# Side-chain choices in a minibinder for an Alistipes DUF3876 protein

The binder covers a stretch of β-strands and neighboring loops on a DUF3876 domain-containing protein from Alistipes. The strands present a tryptophan and two phenylalanines, with charged and polar side chains around them. The binder, 64 residues long, meets this surface with its second and third helices and the loop between them.

Target sequence: MEKRHKGAIAGMCDSLVQIACAIRAEYLREAASDRELLCGEWVRPDGKVFLRVRKEGDRYLLDECWGNAVNSRLQTFSFRLLRDEAGNLYTETQERAVAYDRDRDMLRADGLGDFTRKTDGHDTK

Starting binder sequence: MTFEELRKIIEKMTRENPGKTYGEFMDMVFDLLEDLPLSEEEWRELMEFAFDFFAAYKEEKRRQ

Predicted starting complex, target first:
């Protein structure tokens, strides 16, 4: 006799799961768009370190690459690049801030300074 | 100079430069190591040690 109420509750729970999945999907899409824009290589004038933002599956990674490949002295530290609800970018470990200056097309990694996007014919420094 | 001695130098640099940012510190470590006759493995281990030690030291001081 009271099975109707249990069915209605189960239906409402299914609807809430679908709504939550939709909200999550939209959030993930917006977060991915900001980080997708940053994919590529970024250089500093002194050449000691360069950054690479890359997508790996559903994750975005920030590679910090110290040294140069010519001397086989290259050390790479890789961090998952995250985005909070306010749109602030940061690394998962040490929570270092990452900021993008759209007007100058410059990436700032906290503690490492300003990086410019590596482009053909303009990466000599 | 031995690998262990370089680790201790890096530890000393961290403690003596508490106001340095991550990038400033790693630049100092890079300058220390770039002219030394290190193998590729030693280079990587020392750079990784410096990174990890800096992070651990900053966390320890935050608790104080």
């Amino acid at each position: 006799m009271e099975k109707r109420h249990k069915g209605a509750i189960a239906g409402m729970c299914d609807s809430l799961v679908q709504i939550a999945c939709a909200i999550r999907a939209e959030y993930l899409r917006e977060a991915a768009s900001d980080r997708e824009l940053l994919c590529g290589e970024w250089v500093r004038p002194d050449g000691k370190v360069f950054l690479r933002v890359r997508k790996e599956g559903d994750r975005y990674l920030l590679d910090e690459c110290w040294g140069n490949a010519v001397n086989s002295r290259l050390q790479t530290f890789s961090f998952r690049l995250l985005r909070d609800e306010a749109g602030n970018l940061y690394t998962e470990t040490q929570e270092r801030a990452v900021a993008y200056d759209r007007d100058r097309d410059m990436l700032r990694a906290d503690g490492l300074g300003d990086f410019t996007r590596k482009t053909d014919g303009h990466d000599t420094k | 100079m031995t690998f262990e001695e370089l680790r201790k130098i890096i530890e000393k640099m961290t403690r003596e430069n508490p106001g340095k940012t991550y990038g400033e510190f790693m630049d100092m470590v890079f300058d220390l190591l770039e002219d030394l006759p290190l193998s590729e493995e030693e280079w990587r281990e020392l750079m990784e040690f410096a990174f990890d030690f800096f992070a651990a030291y900053k966390e320890e001081k935050r608790r104080q």

All structures, and the effect of every mutation, are inferred from computer predictions rather than measured. Each design changes one binder residue in the template, meaning the best design so far.

## Y22->S

Binder Y22, in helix 2, hydrogen-bonds to target E64 and rests against target R96 and L112. With Y22->S, is binding increased, decreased or unchanged?

Increased, by prediction, and this design becomes the template. Serine only grazes target Q94 and R96, but binder W43 now meets target L74, and the backbone of binder R44 hydrogen-bonds to target Q75. Removing bulk here may let helix 3 settle more closely.

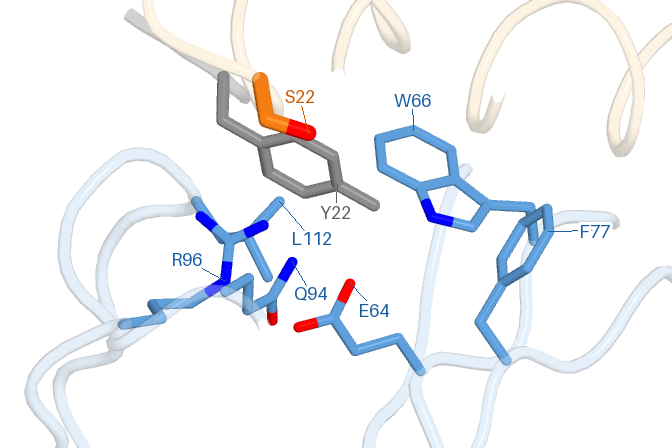
Y22->S, with the old side chain gray, the new one orange, and target E64, W66, F77, Q94, R96 and L112 blue. Here and below, any dashes link polar atoms that lie close in one sampled model; a bond that most other predictions lack is treated as absent in the text.

## F51->I

Binder F51, in helix 3, lies against the rings of target F77 and F79. What does F51->I do to binding?

It greatly weakens predicted binding, and the binder can no longer be placed reliably. Isoleucine is hydrophobic, but its short, branched shape probably cannot stand in for a flat ring.

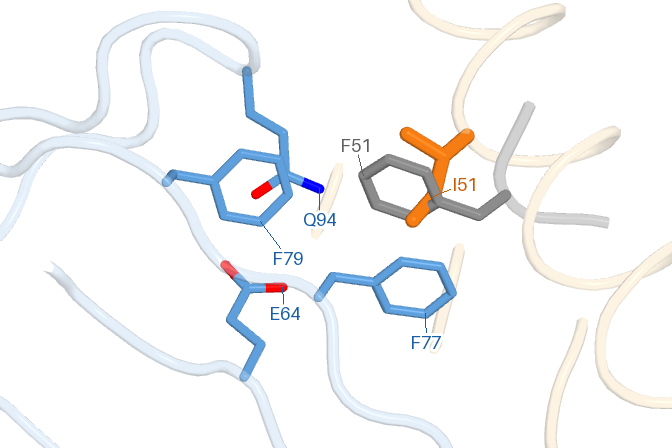
F51->I beside target E64, F77, F79 and Q94.

## F51->L

The template keeps F51 against target F77 and F79. Suppose F51->L is introduced instead: what happens to binding?

It is predicted to weaken. Leucine reaches target F77 but not F79. Binder S22 gains a hydrogen bond to target R96, while the helix 3 contacts that came with Y22->S disappear. Leucine branches farther from the backbone than isoleucine, which may make it a closer, though incomplete, substitute for phenylalanine.

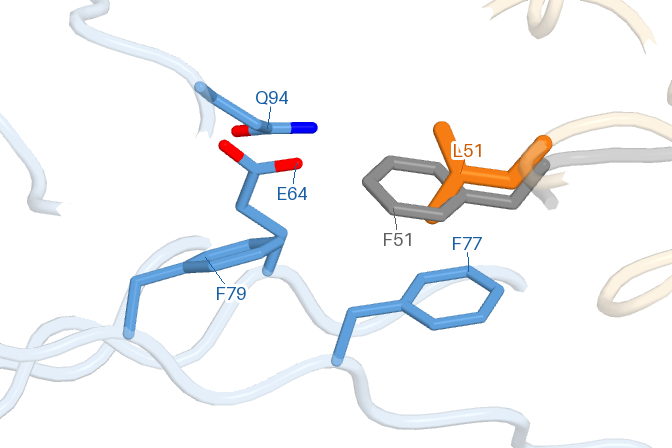
F51->L with target E64, F77, F79 and Q94.

## F51->T

F51->T puts a small polar residue where the binder's ring meets target F77 and F79. What does it do to affinity?

It sharply reduces predicted affinity, leaving no dependable bound arrangement. Threonine branches next to the backbone, like isoleucine, and offers even less nonpolar surface, so it probably covers these rings poorly.

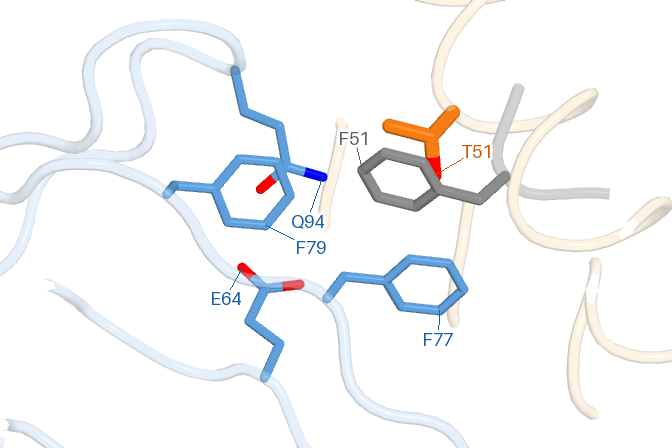
F51->T near target E64, F77, F79 and Q94.

## W43->R

Binder W43, in helix 3, leans on target R73 and L74. Would you expect W43->R to help the binder engage the target?

No, it is predicted to hinder engagement severely, and the docking becomes uncertain. A likely reason is that it removes a broad ring and brings a positive charge close to target R73.

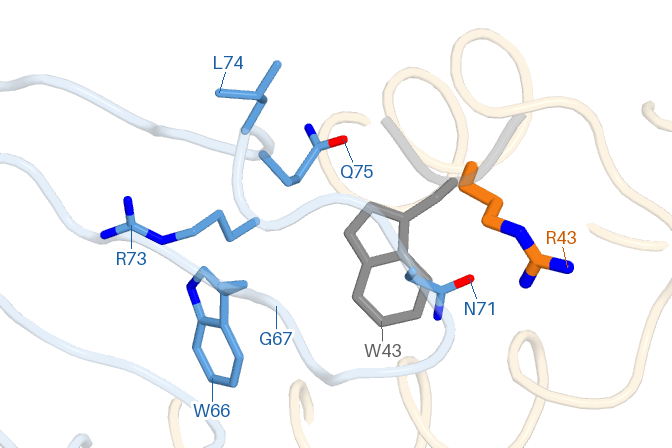
W43->R among target W66, G67, N71, R73, L74 and Q75.

## S22->W

The template's S22 only brushes target Q94 and R96. Which way does affinity move with S22->W?

Steeply downward, in the prediction. Tryptophan hydrogen-bonds to target E64 and presses against target F77, Q94 and R96, yet binder W43 loses target L74 and binder R44 loses its backbone bond to target Q75. As with tyrosine, a large ring here seems to make local contacts at the expense of helix 3.

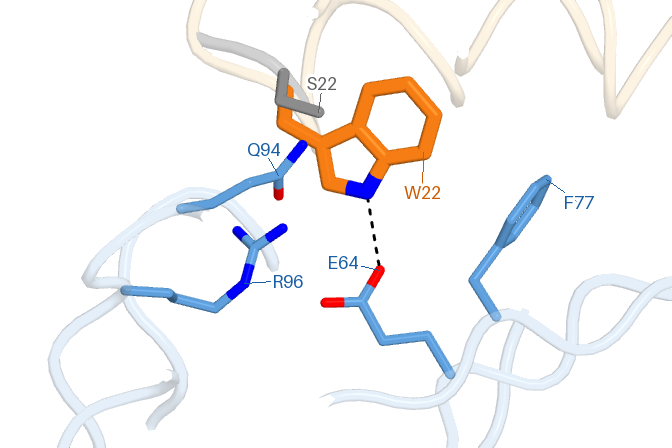
S22->W beside target E64, F77, Q94 and R96.

## L33->Y

Binder L33, in helix 2, makes only glancing contact with target R73. Does L33->Y leave binding increased, decreased or unchanged?

Greatly decreased, as computed, with no trustworthy placement of the binder. The leucine's contacts with the target do not explain so large an effect.

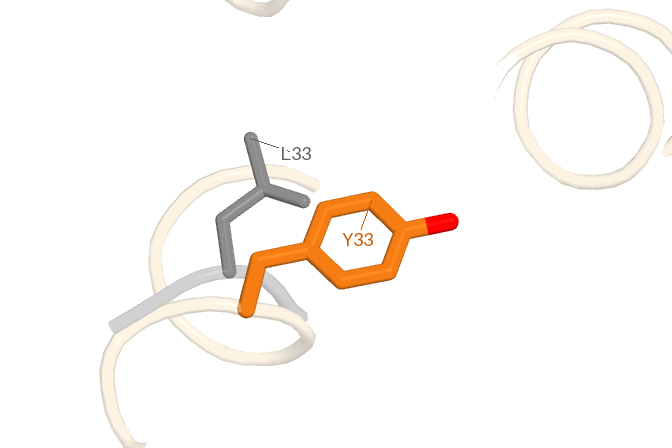
L33->Y laid onto the template's pose, with no target residue close enough to draw.

## W43->Q

W43->Q swaps the binder ring lying on target R73 and L74 for a neutral amide. What does this do to binding?

It weakens modelled binding drastically, and the binder's position is left in doubt. Since glutamine and arginine both fare badly, charge repulsion cannot be the whole explanation. The tryptophan's broad surface is probably what matters.

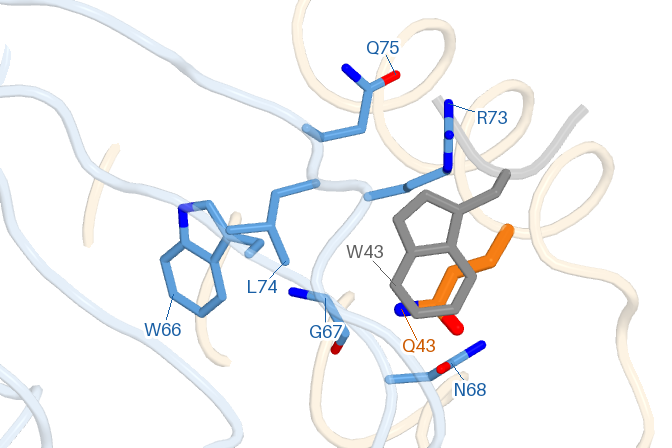
W43->Q among target W66, G67, N68, R73, L74 and Q75.

## D31->N

Binder D31, in helix 2, forms a salt bridge with target K48. Suppose D31->N is introduced: what becomes of binding?

It is expected to weaken greatly, and no convincing complex emerges. Asparagine is nearly the size of aspartate but uncharged, which suggests that attraction to the lysine is important.

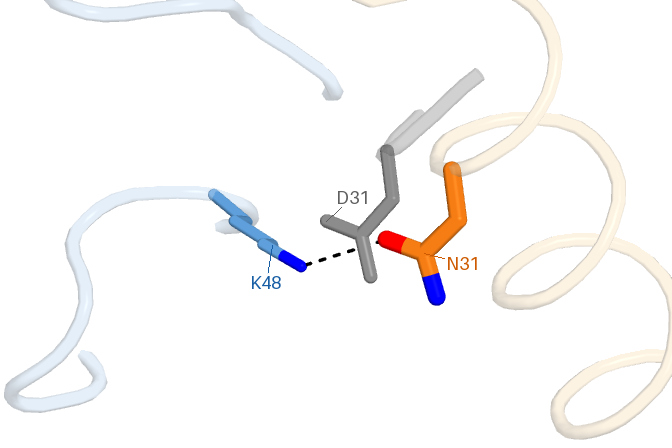
D31->N opposite target K48.

## M26->F

Binder M26, in helix 2, nestles against target W66 and F77. What does M26->F do to affinity?

It reduces computed affinity by a wide margin, and the binding geometry becomes unreliable. Methionine can bend to fit between aromatic neighbors, whereas a rigid, wider ring probably cannot fit the same space.

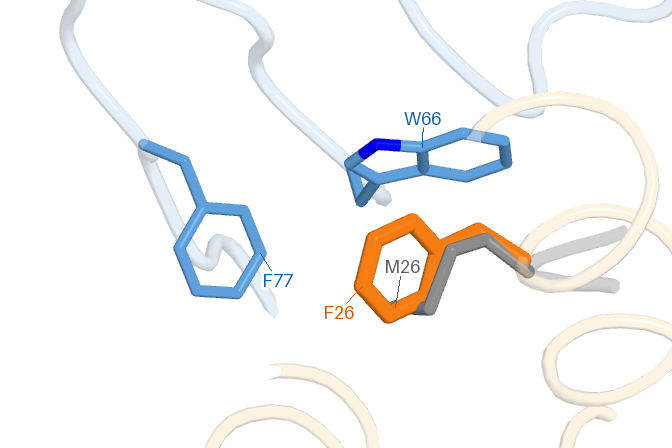
M26->F beside target W66 and F77.

## G23->Q

Binder G23, in helix 2, lies just within reach of target W66, R96, G111 and L112. Would you expect G23->Q to help engagement?

No, the prediction is that it hinders. Glutamine contacts target G111 and L112 and hydrogen-bonds to the latter's backbone, while binder F30 and E34 pick up target N68. However, binder L36, W43 and R44 lose contacts with target R73, L74 and Q75, respectively. A side chain at this close approach may nudge the binder out of its preferred seat.

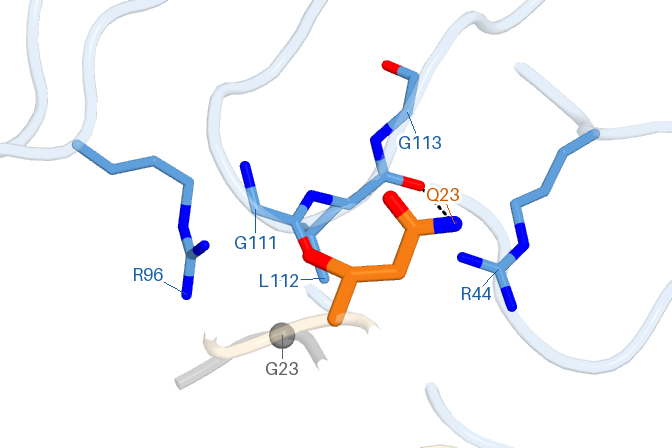
G23->Q with target R44, R96, G111, L112 and G113.

## E48->R

Binder E48, in helix 3, scarcely reaches target Q75 and F77. In which direction does affinity move with E48->R?

Upward, by prediction, and the template now carries R48 along with S22. Arginine hydrogen-bonds to the backbone of target T76 and lies against target F77. Its length and hydrogen-bond donors probably suit this strand better than glutamate's shorter, acidic side chain.

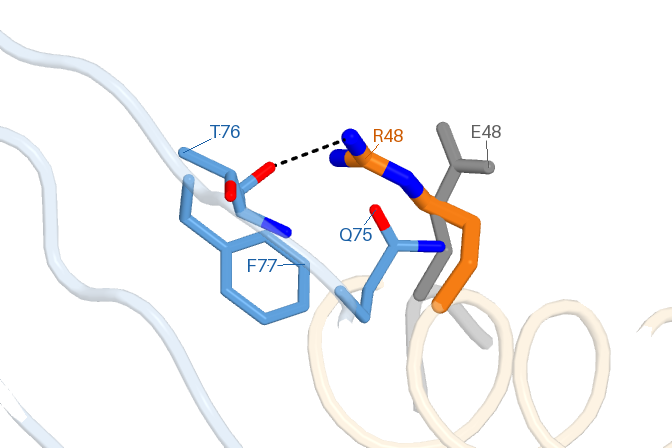
E48->R alongside target Q75, T76 and F77.

## F30->I

Binder F30, in helix 2, sits against target K48 and W66. Is binding increased, decreased or unchanged by F30->I?

Decreased, as modelled. Isoleucine keeps the contact with target K48 but loses W66, and a new hydrogen bond from binder S22 to target R96 does not compensate. The ring apparently supplies the reach needed to span both target residues.

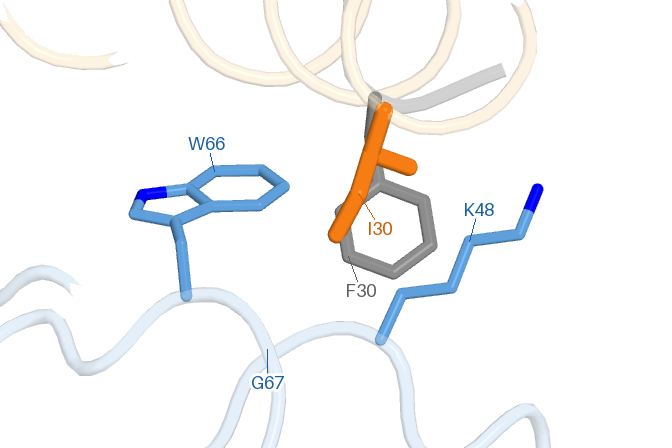
F30->I near target K48, W66 and G67.

## E40->A

Binder E40, early in helix 3, rests on target S72. What does E40->A do to binding?

It strengthens predicted binding, so A40 joins the template. Alanine still touches target S72, and binder E24 gains a backbone-to-backbone hydrogen bond with target G111. Alanine may preserve the contact with less cost in ordering and desolvating a charged side chain, though the local contacts do not explain the gain.

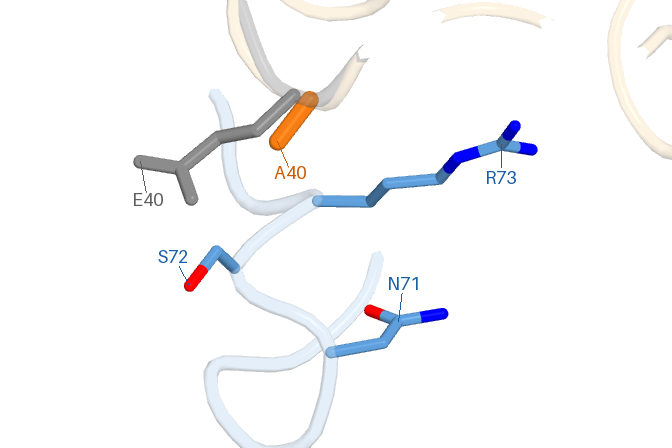
E40->A beside target N71, S72 and R73.

## G23->S

Binder G23 lightly touches target W66, R96, G111 and L112. Suppose G23->S gives it a small side chain: what happens to binding?

It is predicted to weaken. Serine hydrogen-bonds to target R44 and the backbone of target G111, and fits against target G111 and L112, but binder E24 loses its backbone bond to that loop. As with glutamine, the added contacts seem to be worth less than the close approach glycine allows.

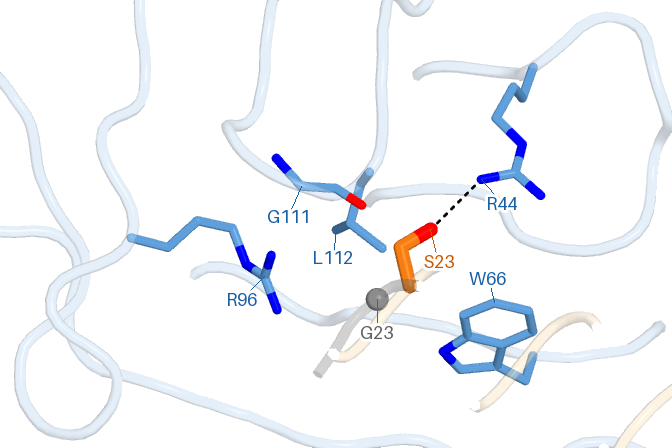
G23->S with target R44, W66, R96, G111 and L112.

## R44->Y

The binder's own R44, in helix 3, hydrogen-bonds to the backbone of target S72, lies along target L74, and bonds through its backbone to target Q75. What does R44->Y do to affinity?

It reduces predicted affinity heavily. Tyrosine keeps the backbone bond and leans on target Q75 but gives up target S72 and L74. The bond from binder E24 to target G111 also goes. A stiff ring probably cannot follow arginine's path along the target.

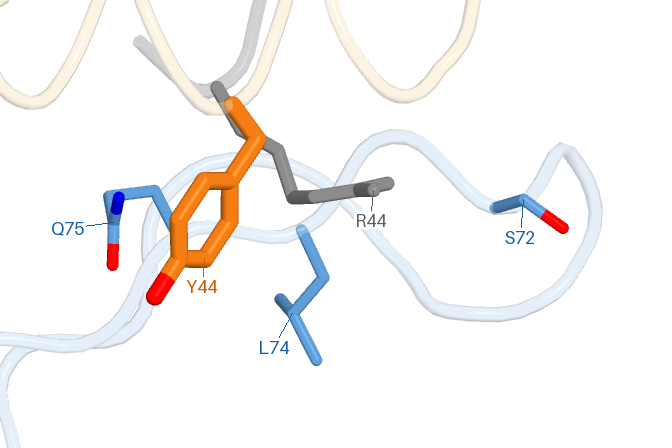
Binder R44->Y beside target S72, L74 and Q75.

## F30->S

F30->S removes the binder ring that spans target K48 and W66. Would you expect it to help engagement?

No, the calculation suggests it hinders. Serine just skims target K48, although binder W43 gains contact with target G67. As with isoleucine, the loss of packing against target W66 is a plausible cause.

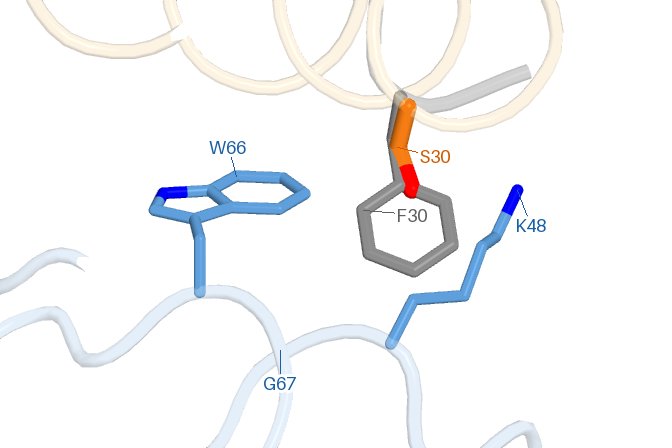
F30->S with target K48, W66 and G67.

## F30->K

F30->K places a long, positively charged side chain where the binder meets target K48 and W66. Which way does affinity move?

Far downward, as predicted. Lysine finds no stable partner and the binder shifts, with its E24, D27 and W43 losing contacts to target G111, W66 and L74, respectively. Repulsion from target K48 probably adds to the loss of the ring, which would explain why lysine fares worse than isoleucine or serine.

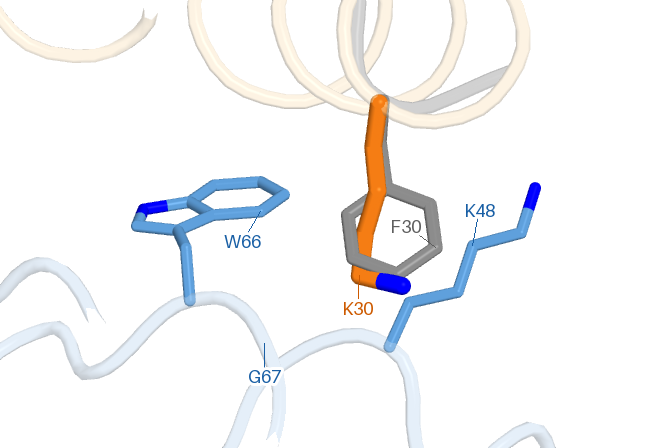
F30->K near target K48, W66 and G67.

## Y22->S/E40->A/E48->R

The best design of the series carries Y22->S/E40->A/E48->R. It ranks far above the start in predicted binding, and its interface is modelled with confidence.

Final binder sequence: MTFEELRKIIEKMTRENPGKTSGEFMDMVFDLLEDLPLSAEEWRELMRFAFDFFAAYKEEKRRQ

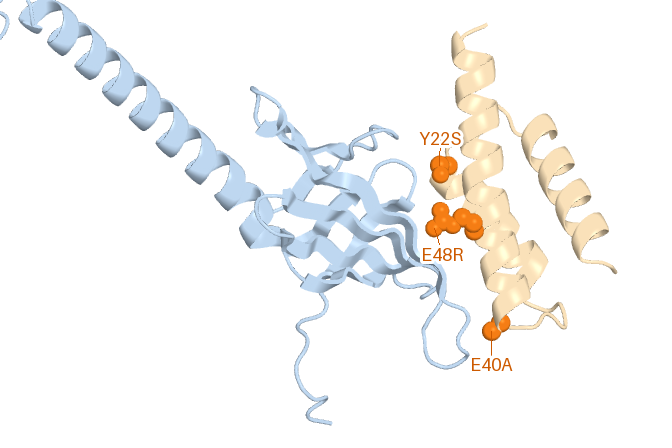
The whole final complex, with the target pale blue, the binder pale orange, and the side chains from Y22->S/E40->A/E48->R as orange spheres.

## What this target wants from a binder

The predictions favor closely fitted nonpolar side chains over the target's aromatic patch: flexible binder M26 on target W66 and F77, aromatic F30 on target K48 and W66, and aromatic F51 on target F77 and F79. Binder W43 lays its broad ring on target R73 and L74. Binder M47 also covers target W66, though it is not varied here.

Around this core, they favor a negative charge at binder position 31, facing target K48, and arginines at binder positions 44 and 48, along target L74 and F77. Binder D27 pairs with target R44, and the backbones of binder E34, L36 and L38 hold target R73, although no mutation tests these directly. Small residues do best at binder positions 22, 23 and 40: serine, glycine and alanine.

The predictions argue against bulky rings at binder positions 22, 26, 33 and 44, a side chain at 23, neutralizing D31, and replacing the interface aromatics, especially with a positive charge near target K48 or R73. New contacts at a mutated site are not enough to favor a design, since they can cost contacts elsewhere along the interface.